The most distinctive residue of the site was an arginine on a target loop, followed directly by a leucine and a tryptophan, which put a positive charge beside a hydrophobic patch. The target was a DUF385 domain-containing protein from a Chloroflexota bacterium, possibly a single domain of it.

Target sequence: MTTLQGNNPNSPPPPPAWFNKMMLWMLRSPLHGIVSKDIMLITIAGRKSGKKYTLPVSYVREGNKVICSTDRAVRLWWRNLRGGANVTLWLRGKEVTGQATVIYDDPEAIAKGIETMLKYVPRDAKYYNVRLDGGKRPLAEDIAQSAQHRVIVEIKI

The binder was a two-helix minibinder of 72 residues.

Starting sequence: EDDELEELQKKLEAAFEAFFDAFFNFLKALEKGGNGNDEEYEPAVDEFSDKFHAFIDAFQSYMEEYFGFDEE

Backbone model:
């Protein structure tokens, strides 16, 4: 066992280093005022490891509730929020603490969450595999289908 | 030999570069903008959105492989 192998913990730098620089550029640009309401950072601790990691996610906000969504089968990060978890958000240039829960086994509630997301940000419909009727109205059948494969994360701030 | 984490890191770096280019293209479109910028603005926003989502996906794939995520 030696330390001369400087690459056994030679992991990539922690994501926040260059990511913070990118986010600062976005927040200082006019893009912040147009799309930043849809994009936040969420910092989550792994349930077993305790290690923290930070992800950019799209969100909508209703008062003190922040809502976001991700794929149930493909993504794993939402699983650390089961049973509730404290999270840190970078939200419109401010760091806030919140309590997150995840809805993953109630298709009607999930569909409602997707409907809320697309009410505020119809442009994102293609990422939910939801077609827009008349350019603005998400198709209910597509929302129901999407709900079978997604989860909703709710964060009280 | 390369492993999965190294390949995901390379993909993440490429996705970040593409996202960064789309971000600067948006800023360039906005700088021209003032006067009739809707035709340049919307395509730049769409490209930024697509590259951002691709970057998010690459980022999450890398992090999940790197940490070995707590699934249980």
């Amino acid at each position: 066992m030696t330390t001369l192998q400087g690459n056994n913990p030679n992991s990539p730098p922690p994501p926040p280093a260059w990511f913070n620089k990118m986010m600062l550029w976005m927040l200082r640009s006019p893009l912040h005022g147009i799309v930043s309401k849809d994009i936040m950072l969420i910092t989550i601790a792994g349930r077993k490891s305790g290690k923290k990691y930070t992800l950019p996610v799209s969100y909508v906000r209703e008062g003190n509730k922040v809502i976001c969504s991700t794929d149930r089968a493909v993504r794993l990060w939402w699983r650390n929020l089961r049973g509730g978890a404290n999270v840190t958000l970078w939200l419109r240039g401010k760091e806030v603490t919140g309590q997150a829960t995840v809805i993953y086994d109630d298709p009607e509630a999930i569909a409602k969450g997707i409907e809320t997301m697309l009410k505020y940000v119809p442009r994102d419909a293609k990422y939910y595999n939801v077609r827009l009727d008349g350019g603005k109205r998400p198709l209910a059948e597509d929302i129901a289908q999407s709900a079978q494969h997604r989860v909703i994360v709710e964060i009280k701030i | 030999e390369d492993d999965e984490l190294e390949e995901l890191q390379k993909k993440l770096e490429a996705a970040f570069e593409a996202f960064f280019d789309a971000f600067f293209n948006f800023l360039k479109a906005l700088e021209k903008g003032g006067n009739g910028n809707d035709e340049e603005y919307e395509p730049a926003v769409d490209e930024f959105s697509d590259k951002f989502h691709a970057f998010i996906d690459a980022f999450q794939s890398y992090m999940e492989e790197y940490f070995g995520f707590d699934e249980e």

All structures and binding effects here were model predictions, and experiments might show otherwise.

## Mutant 1

Change: aspartate 50 to asparagine, phenylalanine 55 to leucine and glutamate 71 to asparagine, all in the binder's second helix. Predicted verdict: neutral for binding.

Asn50 gave up the salt bridge to target Lys126 but still hydrogen-bonded to target Tyr127. The smaller Leu55 kept target Phe19 and lost target Trp18 and Met22, while residue 71 moved from target Leu76 and Arg82 to target Arg79. New contacts elsewhere may have offset the losses. The starting design stayed in place.

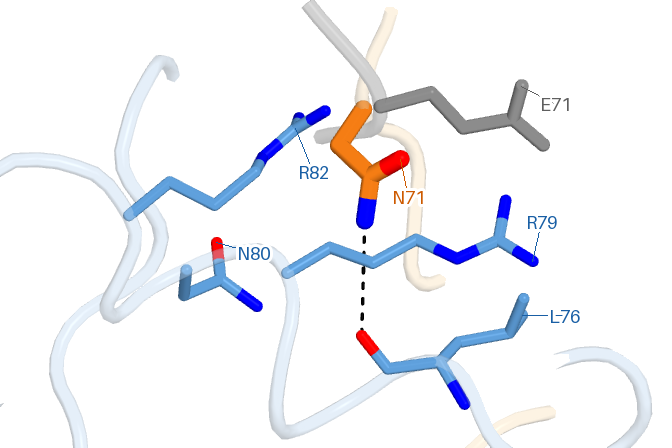
Glutamate 71 to asparagine, with the old side chain gray, the new one orange and target Leu76, Arg79, Asn80 and Arg82 blue. Throughout, dashed lines are the polar contacts of just the one model drawn; the text goes by what most predictions agree on, which may be fewer bonds.

## Mutant 2

With glutamate 42 to lysine and glutamate 64 to aspartate, the predicted grip on the target loosened.

Glu42 had formed a salt bridge with target Arg123. Glu64 had paired with target Arg75 and hydrogen-bonded to the backbone of target Leu76 and Trp77. The mutant could not be placed reliably, so repulsion between Lys42 and target Arg123 was only a plausible cause.

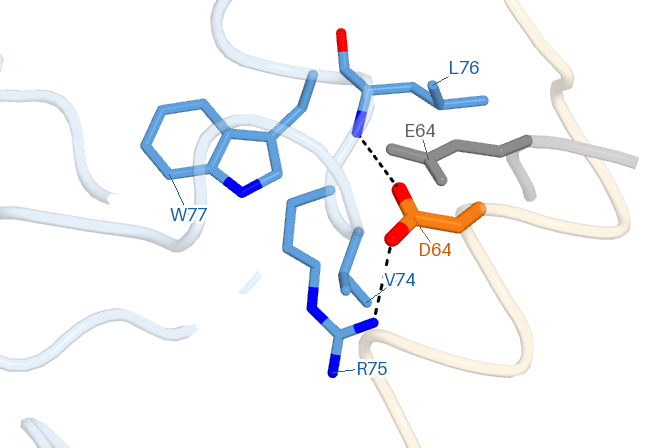
Glutamate 64 to aspartate, beside target Val74, Arg75, Leu76 and Trp77.

## Mutant 3

Comment on phenylalanine 16 to proline with valine 45 to aspartate: seemed to hurt predicted binding.

Phe16 had rested against target Trp18 and Met22, and Val45 against target Arg123. No dependable binding geometry emerged. Proline removed an aromatic ring and may have distorted the first helix, though Asp45 could have shared the blame.

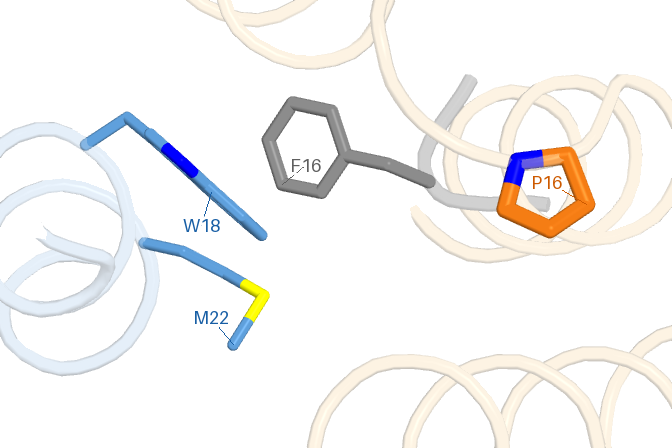
Phenylalanine 16 to proline, laid onto the earlier design's pose near target Trp18 and Met22.

## Mutant 4

For phenylalanine 20 to glutamate with glutamate 64 to methionine, the computed strength of binding shrank sharply.

The complex became uncertain. Phe20 had made no steady contact, whereas Glu64 had held the target's Arg75 and the adjoining backbone. Methionine has no carboxylate for that job, which suggested one cause.

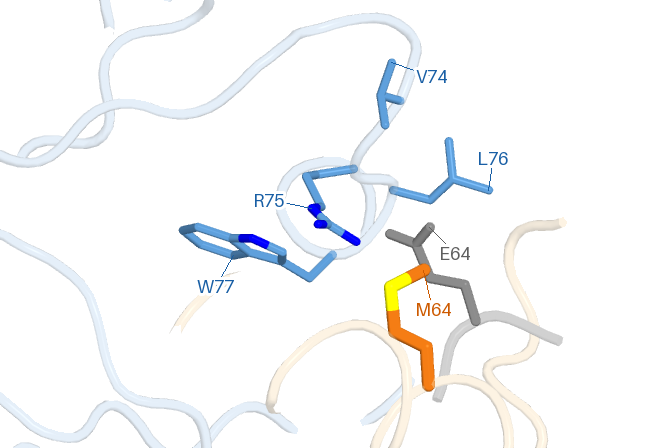
Glutamate 64 to methionine, with target Val74 through Trp77.

## Mutant 5

Upon mutation of glutamate 64 to tyrosine and phenylalanine 69 to methionine, the complex was predicted to form far less readily.

Phe69 had lain against target Tyr53, Leu76 and Trp77, so both mutations affected the same patch. There was no trustworthy structure to inspect, but the missing charge at position 64 was again a suspect.

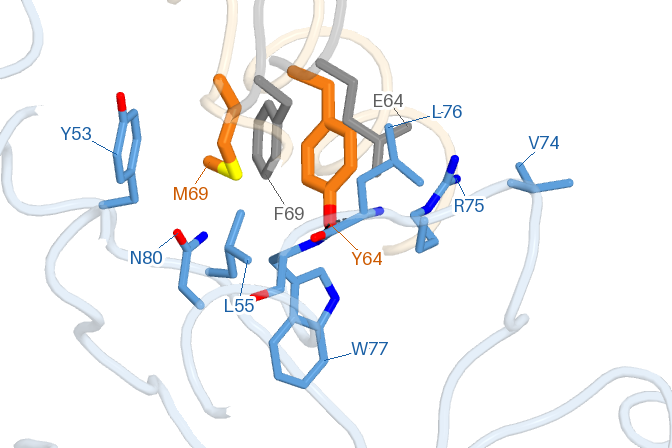
Phenylalanine 69 to methionine and glutamate 64 to tyrosine, near target Tyr53, Arg75, Leu76 and Trp77.

## Mutant 6

Change: glutamate 64 to aspartate and phenylalanine 69 to leucine. Predicted verdict: neutral for binding.

Asp64 preserved the salt bridge and backbone hydrogen bonds, while Leu69 kept target Leu76 and traded target Tyr53 and Trp77 for target Arg79. A shorter acid could apparently serve, which pointed toward Lys42 as the trouble in mutant 2. The starting sequence remained the best design so far.

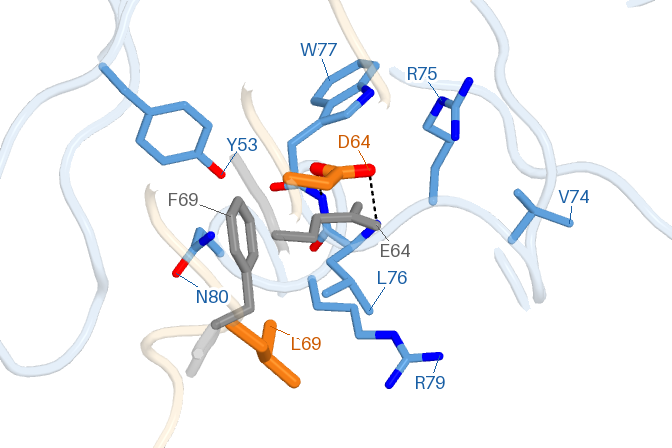
Glutamate 64 to aspartate and phenylalanine 69 to leucine, near target Tyr53, Arg75, Leu76, Trp77 and Arg79.

## Mutant 7

With serine 49 to tryptophan, phenylalanine 67 to methionine and aspartate 70 to asparagine, the modelled grip tightened.

Trp49 exchanged a hydrogen bond to target Tyr127 for packing against target Arg123, which lost its salt bridges to binder Glu42 and Asp46. Met67 retained target Lys51 and Tyr53, and Asn70 let go of target Gly46 through Lys48. An indole offers arginine a broad surface and may have outweighed these losses, but it was not tested alone. All three mutations were carried forward.

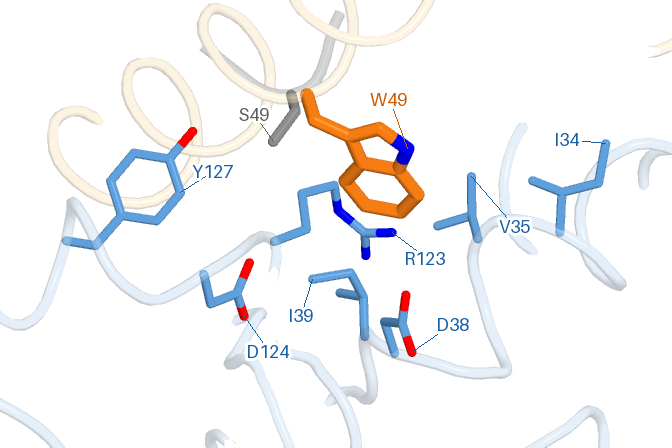
Serine 49 to tryptophan, among target Ile34, Val35, Arg123 and Tyr127.

## Mutant 8

Comment on leucine 12 to phenylalanine with leucine 27 to alanine: seemed to hurt computed binding.

Neither leucine had steadily touched the target. Phe12 reached target Trp18, Ala27 stayed out of contact, and binder Ile56 lost target Ile39. These changes did not clearly explain the decline.

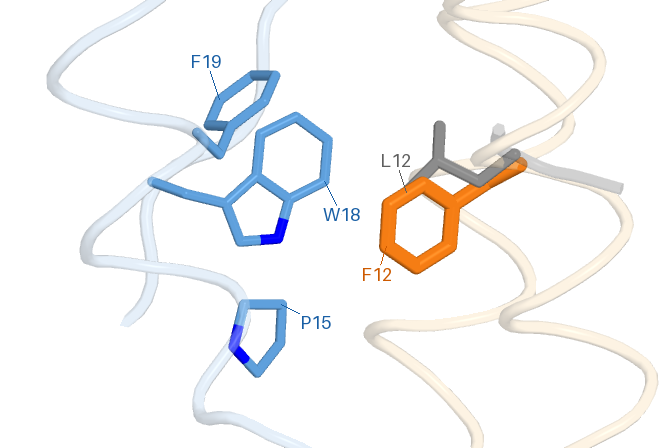
Leucine 12 to phenylalanine, near target Pro15, Trp18 and Phe19.

## Mutant 9

For glutamine 9, isoleucine 56 and serine 61 each to tyrosine, the predicted strength of binding shrank greatly.

Gln9 had touched target Pro16, Ile56 had fitted against target Ile39 and Pro56, and Ser61 had hydrogen-bonded to target Arg75. The larger rings may have crowded the interface, though the mutant's placement was too uncertain to tell.

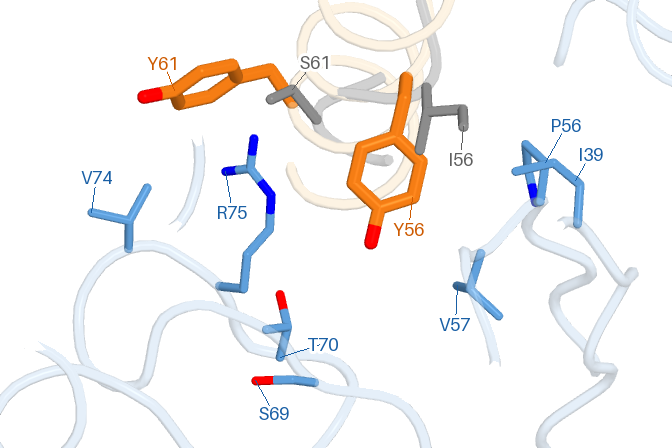
Isoleucine 56 and serine 61 to tyrosine, near target Ile39, Pro56 and Arg75.

## Mutant 10

Upon mutation of glutamate 64 to lysine and glutamate 71 to aspartate, the complex was expected to form much less readily.

No reliable arrangement was found. Lys64 put a positive charge where an acid had met target Arg75, probably repelling it. Shortening Glu71 may also have disturbed its salt bridge with target Lys48.

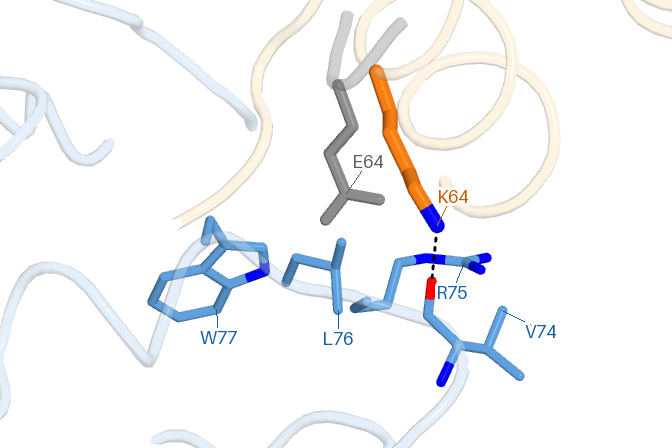
Glutamate 64 to lysine, with target Val74 through Trp77.

## Mutant 11

Change: phenylalanine 55 to isoleucine, glutamate 64 to isoleucine and glutamate 72 to alanine. Predicted verdict: strongly destabilizing for binding.

Phe55 had contacted target Phe19 and Met22, and Glu72 had paired with target Arg82. The new contacts could not be resolved. Every mutant lacking an acid at position 64 had fared far worse, although each carried other mutations too.

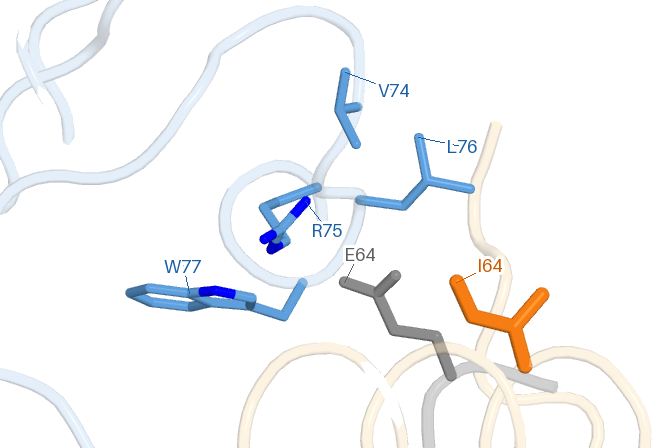
Glutamate 64 to isoleucine, with target Val74 through Trp77.

## Mutant 12

With glutamine 9 to leucine and phenylalanine 55 to tryptophan, the computed grip loosened.

Leu9 lost target Pro16, and Trp55 kept target Met22 but not target Phe19. The salt bridge from binder Glu72 to target Arg82 also disappeared. The larger ring seemed to buy no extra packing, but either mutation could have been responsible.

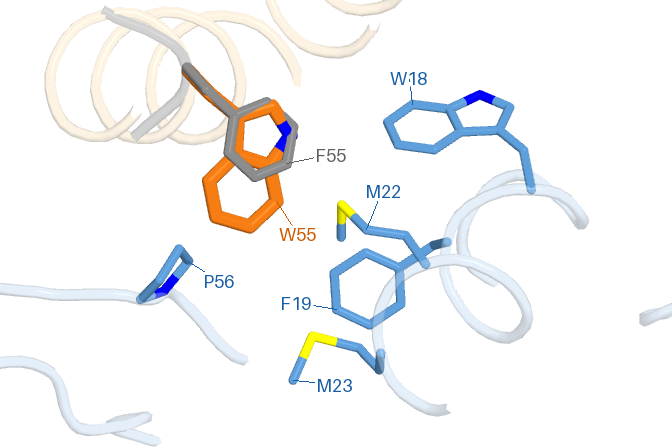
Phenylalanine 55 to tryptophan, near target Trp18, Phe19, Met22 and Met23.

## Mutant 13

Comment on phenylalanine 59 to asparagine with glutamate 71 to tryptophan: seemed to hurt modelled binding.

Phe59 had sat among target Phe19, Met23, Leu55 and Pro56, a hydrophobic cluster that the small, polar Asn59 only grazed. Trp71 exchanged the salt bridge to target Lys48 for packing against target Tyr53, Leu76, Trp77 and Asn80, which apparently did not compensate.

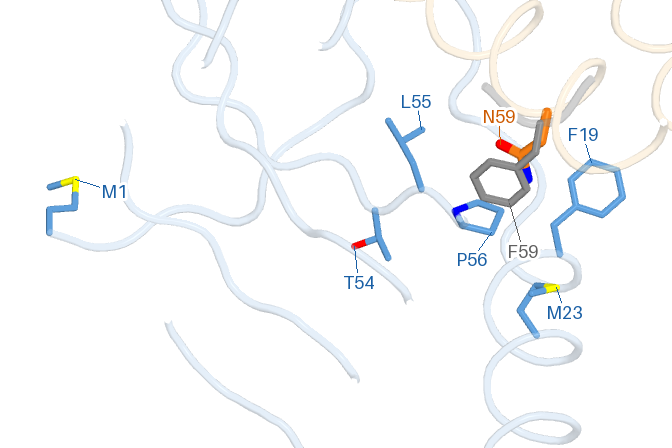
Phenylalanine 59 to asparagine, among target Phe19, Met23, Leu55 and Pro56.

## Mutant 14

For phenylalanine 59 to tyrosine with glycine 68 to glutamate, the predicted strength of binding grew.

Tyr59 kept a ring against target Phe19, Leu55 and Pro56. Glu68 had no steady partner, but replacing glycine may have firmed the helix. Nearby, Phe69 left target Tyr53, Leu76 and Trp77, while Tyr66 gained target Tyr53 and Glu64 settled against target Trp77. The mutations' effects could not be separated, and both were kept.

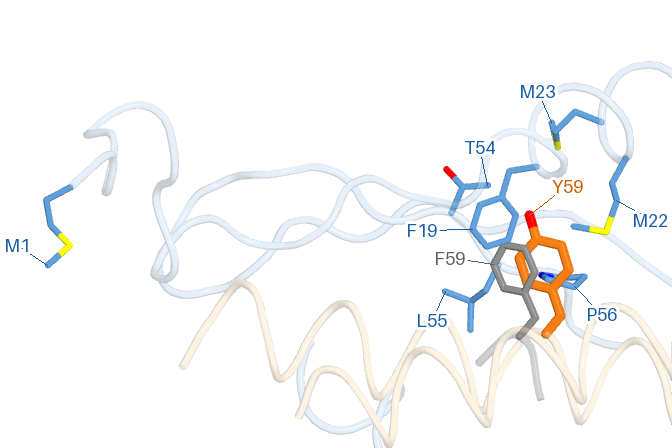
Phenylalanine 59 to tyrosine, among target Phe19, Met23, Leu55 and Pro56.

## Mutant 15

Upon mutation of aspartate 2 to leucine and lysine 11 to glutamate, the complex was predicted to form more readily.

Neither original residue had a steady contact. Leu2 now lay against target Pro12, whose nonpolar ring suits leucine, and binder Gln60 gained a hydrogen bond to target Arg75. Glu11 stayed off the interface, though an indirect contribution was possible. This became the best design so far.

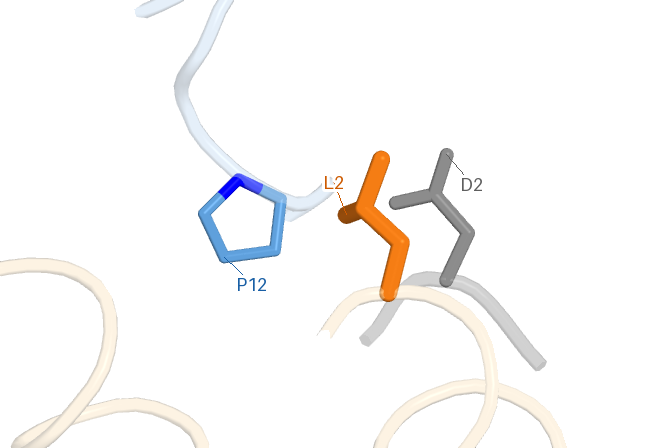
Aspartate 2 to leucine, beside target Pro12.

## Mutant 16

Comment on phenylalanine 55 to leucine with phenylalanine 69 to leucine: seemed to help predicted binding.

Phe55 had by then only brushed target Met23, whereas Leu55 packed against target Met26. Residue 69 touched target Pro12 before and after. Gln9 gained target Pro16 and Phe19, and Phe16 gained target Met23, suggesting a closer fit of the first helix. Both mutations had appeared in neutral mutants, so their value probably depended on the surrounding sequence. Both were carried forward.

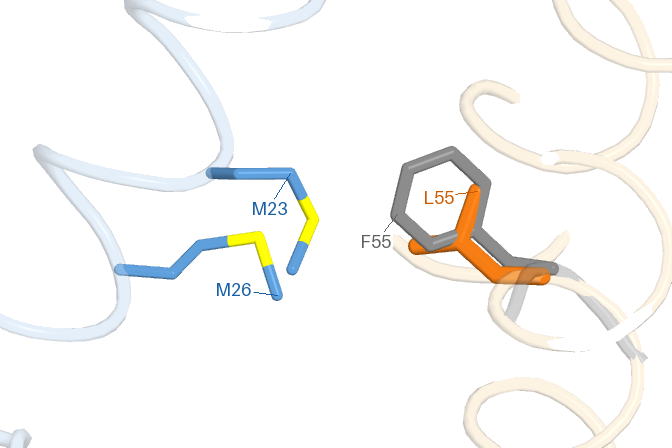
Phenylalanine 55 to leucine, near target Met23 and Met26.

## Mutant 17

Change: methionine 63 to threonine and glutamate 71 to glutamine. Predicted verdict: destabilizing for binding.

Thr63 kept target Tyr53 and Leu55 and added target Pro15. Glu71 had hydrogen-bonded to the backbone of target Arg47, Lys48 and Ser49, and to the side chains of target Ser49 and Tyr53. Gln71 bonded only to target Lys48, suggesting that this loop preferred a carboxylate to an amide.

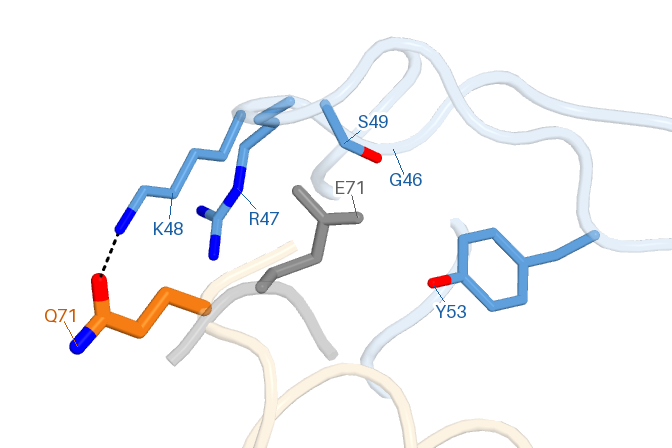
Glutamate 71 to glutamine, beside target Gly46 through Ser49 and Tyr53.

## Mutant 18

With glutamine 9 to asparagine and tyrosine 62 to lysine, the predicted grip loosened drastically.

Gln9 and Tyr62 had together covered target Pro15, Pro16 and Phe19, and neither replacement held a steady contact. The binder shifted, and its Leu2 lost target Pro12. A shorter amide and a charged chain were probably poor matches for these nonpolar rings.

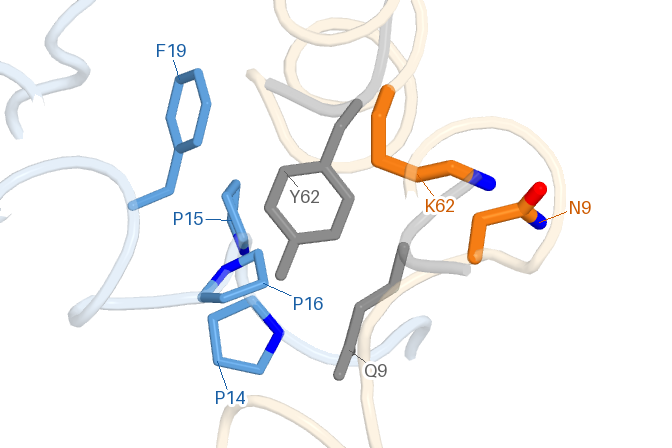
Tyrosine 62 to lysine and glutamine 9 to asparagine, near target Pro14, Pro15, Pro16 and Phe19.

## Mutant 19

For tyrosine 62 to tryptophan with glutamate 64 to aspartate, the computed strength of binding shrank.

Trp62 kept target Pro15 but traded target Phe19 for target Pro16, and binder Gln9 and Glu13 also lost that phenylalanine. Asp64 retained its polar bonds but no longer packed against target Trp77. Since aspartate had been tolerated in mutant 6, uncovering target Phe19 seemed the likelier cause.

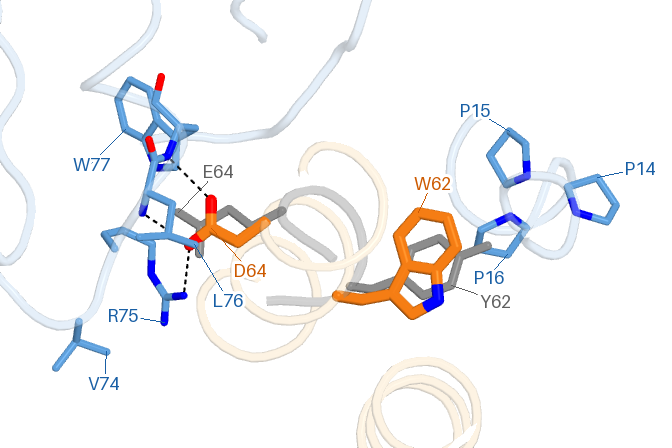
Glutamate 64 to aspartate and tyrosine 62 to tryptophan, with target Pro15, Pro16, Arg75, Leu76 and Trp77.

## The final design

The best design overall was mutant 16, which also carried the mutations of mutants 7, 14 and 15. It was predicted to bind far better than the start, with a confidently modelled interface.

Final sequence: ELDELEELQKELEAAFEAFFDAFFNFLKALEKGGNGNDEEYEPAVDEFWDKFHALIDAYQSYMEEYMELNEE

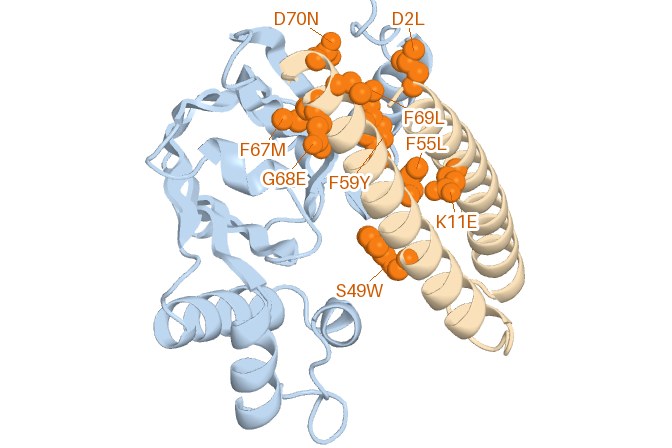
The final complex, with the target pale blue, the binder pale orange and side chains that differ from the start as orange spheres.

## What the target favored

The predictions most consistently favored an acid at binder position 64, facing target Arg75 and the backbone of target Leu76 and Trp77. Aspartate could make the same polar bonds as glutamate, but appeared in no improved mutant. Once the binder's tail lay along target Gly46 through Ser49, glutamate also seemed preferred at position 71.

Elsewhere they favored nonpolar surfaces of fitting size: an aromatic ring at 59 against target Phe19, Leu55 and Pro56, tyrosine at 62 and glutamine at 9 around target Pro15, Pro16 and Phe19, isoleucine at 56, and phenylalanine at 16. Tryptophan at 49 and leucines at 2, 55 and 69 accompanied predicted gains, though none was tested alone.

The predictions argued against removing or reversing the charge at 64, placing lysine near target Arg123, putting proline in the first helix, or replacing the rings at 59 and 62 with nonaromatic polar side chains. Added bulk at 12, 55, 56, 61 or 62 also appeared only in mutants predicted to bind worse.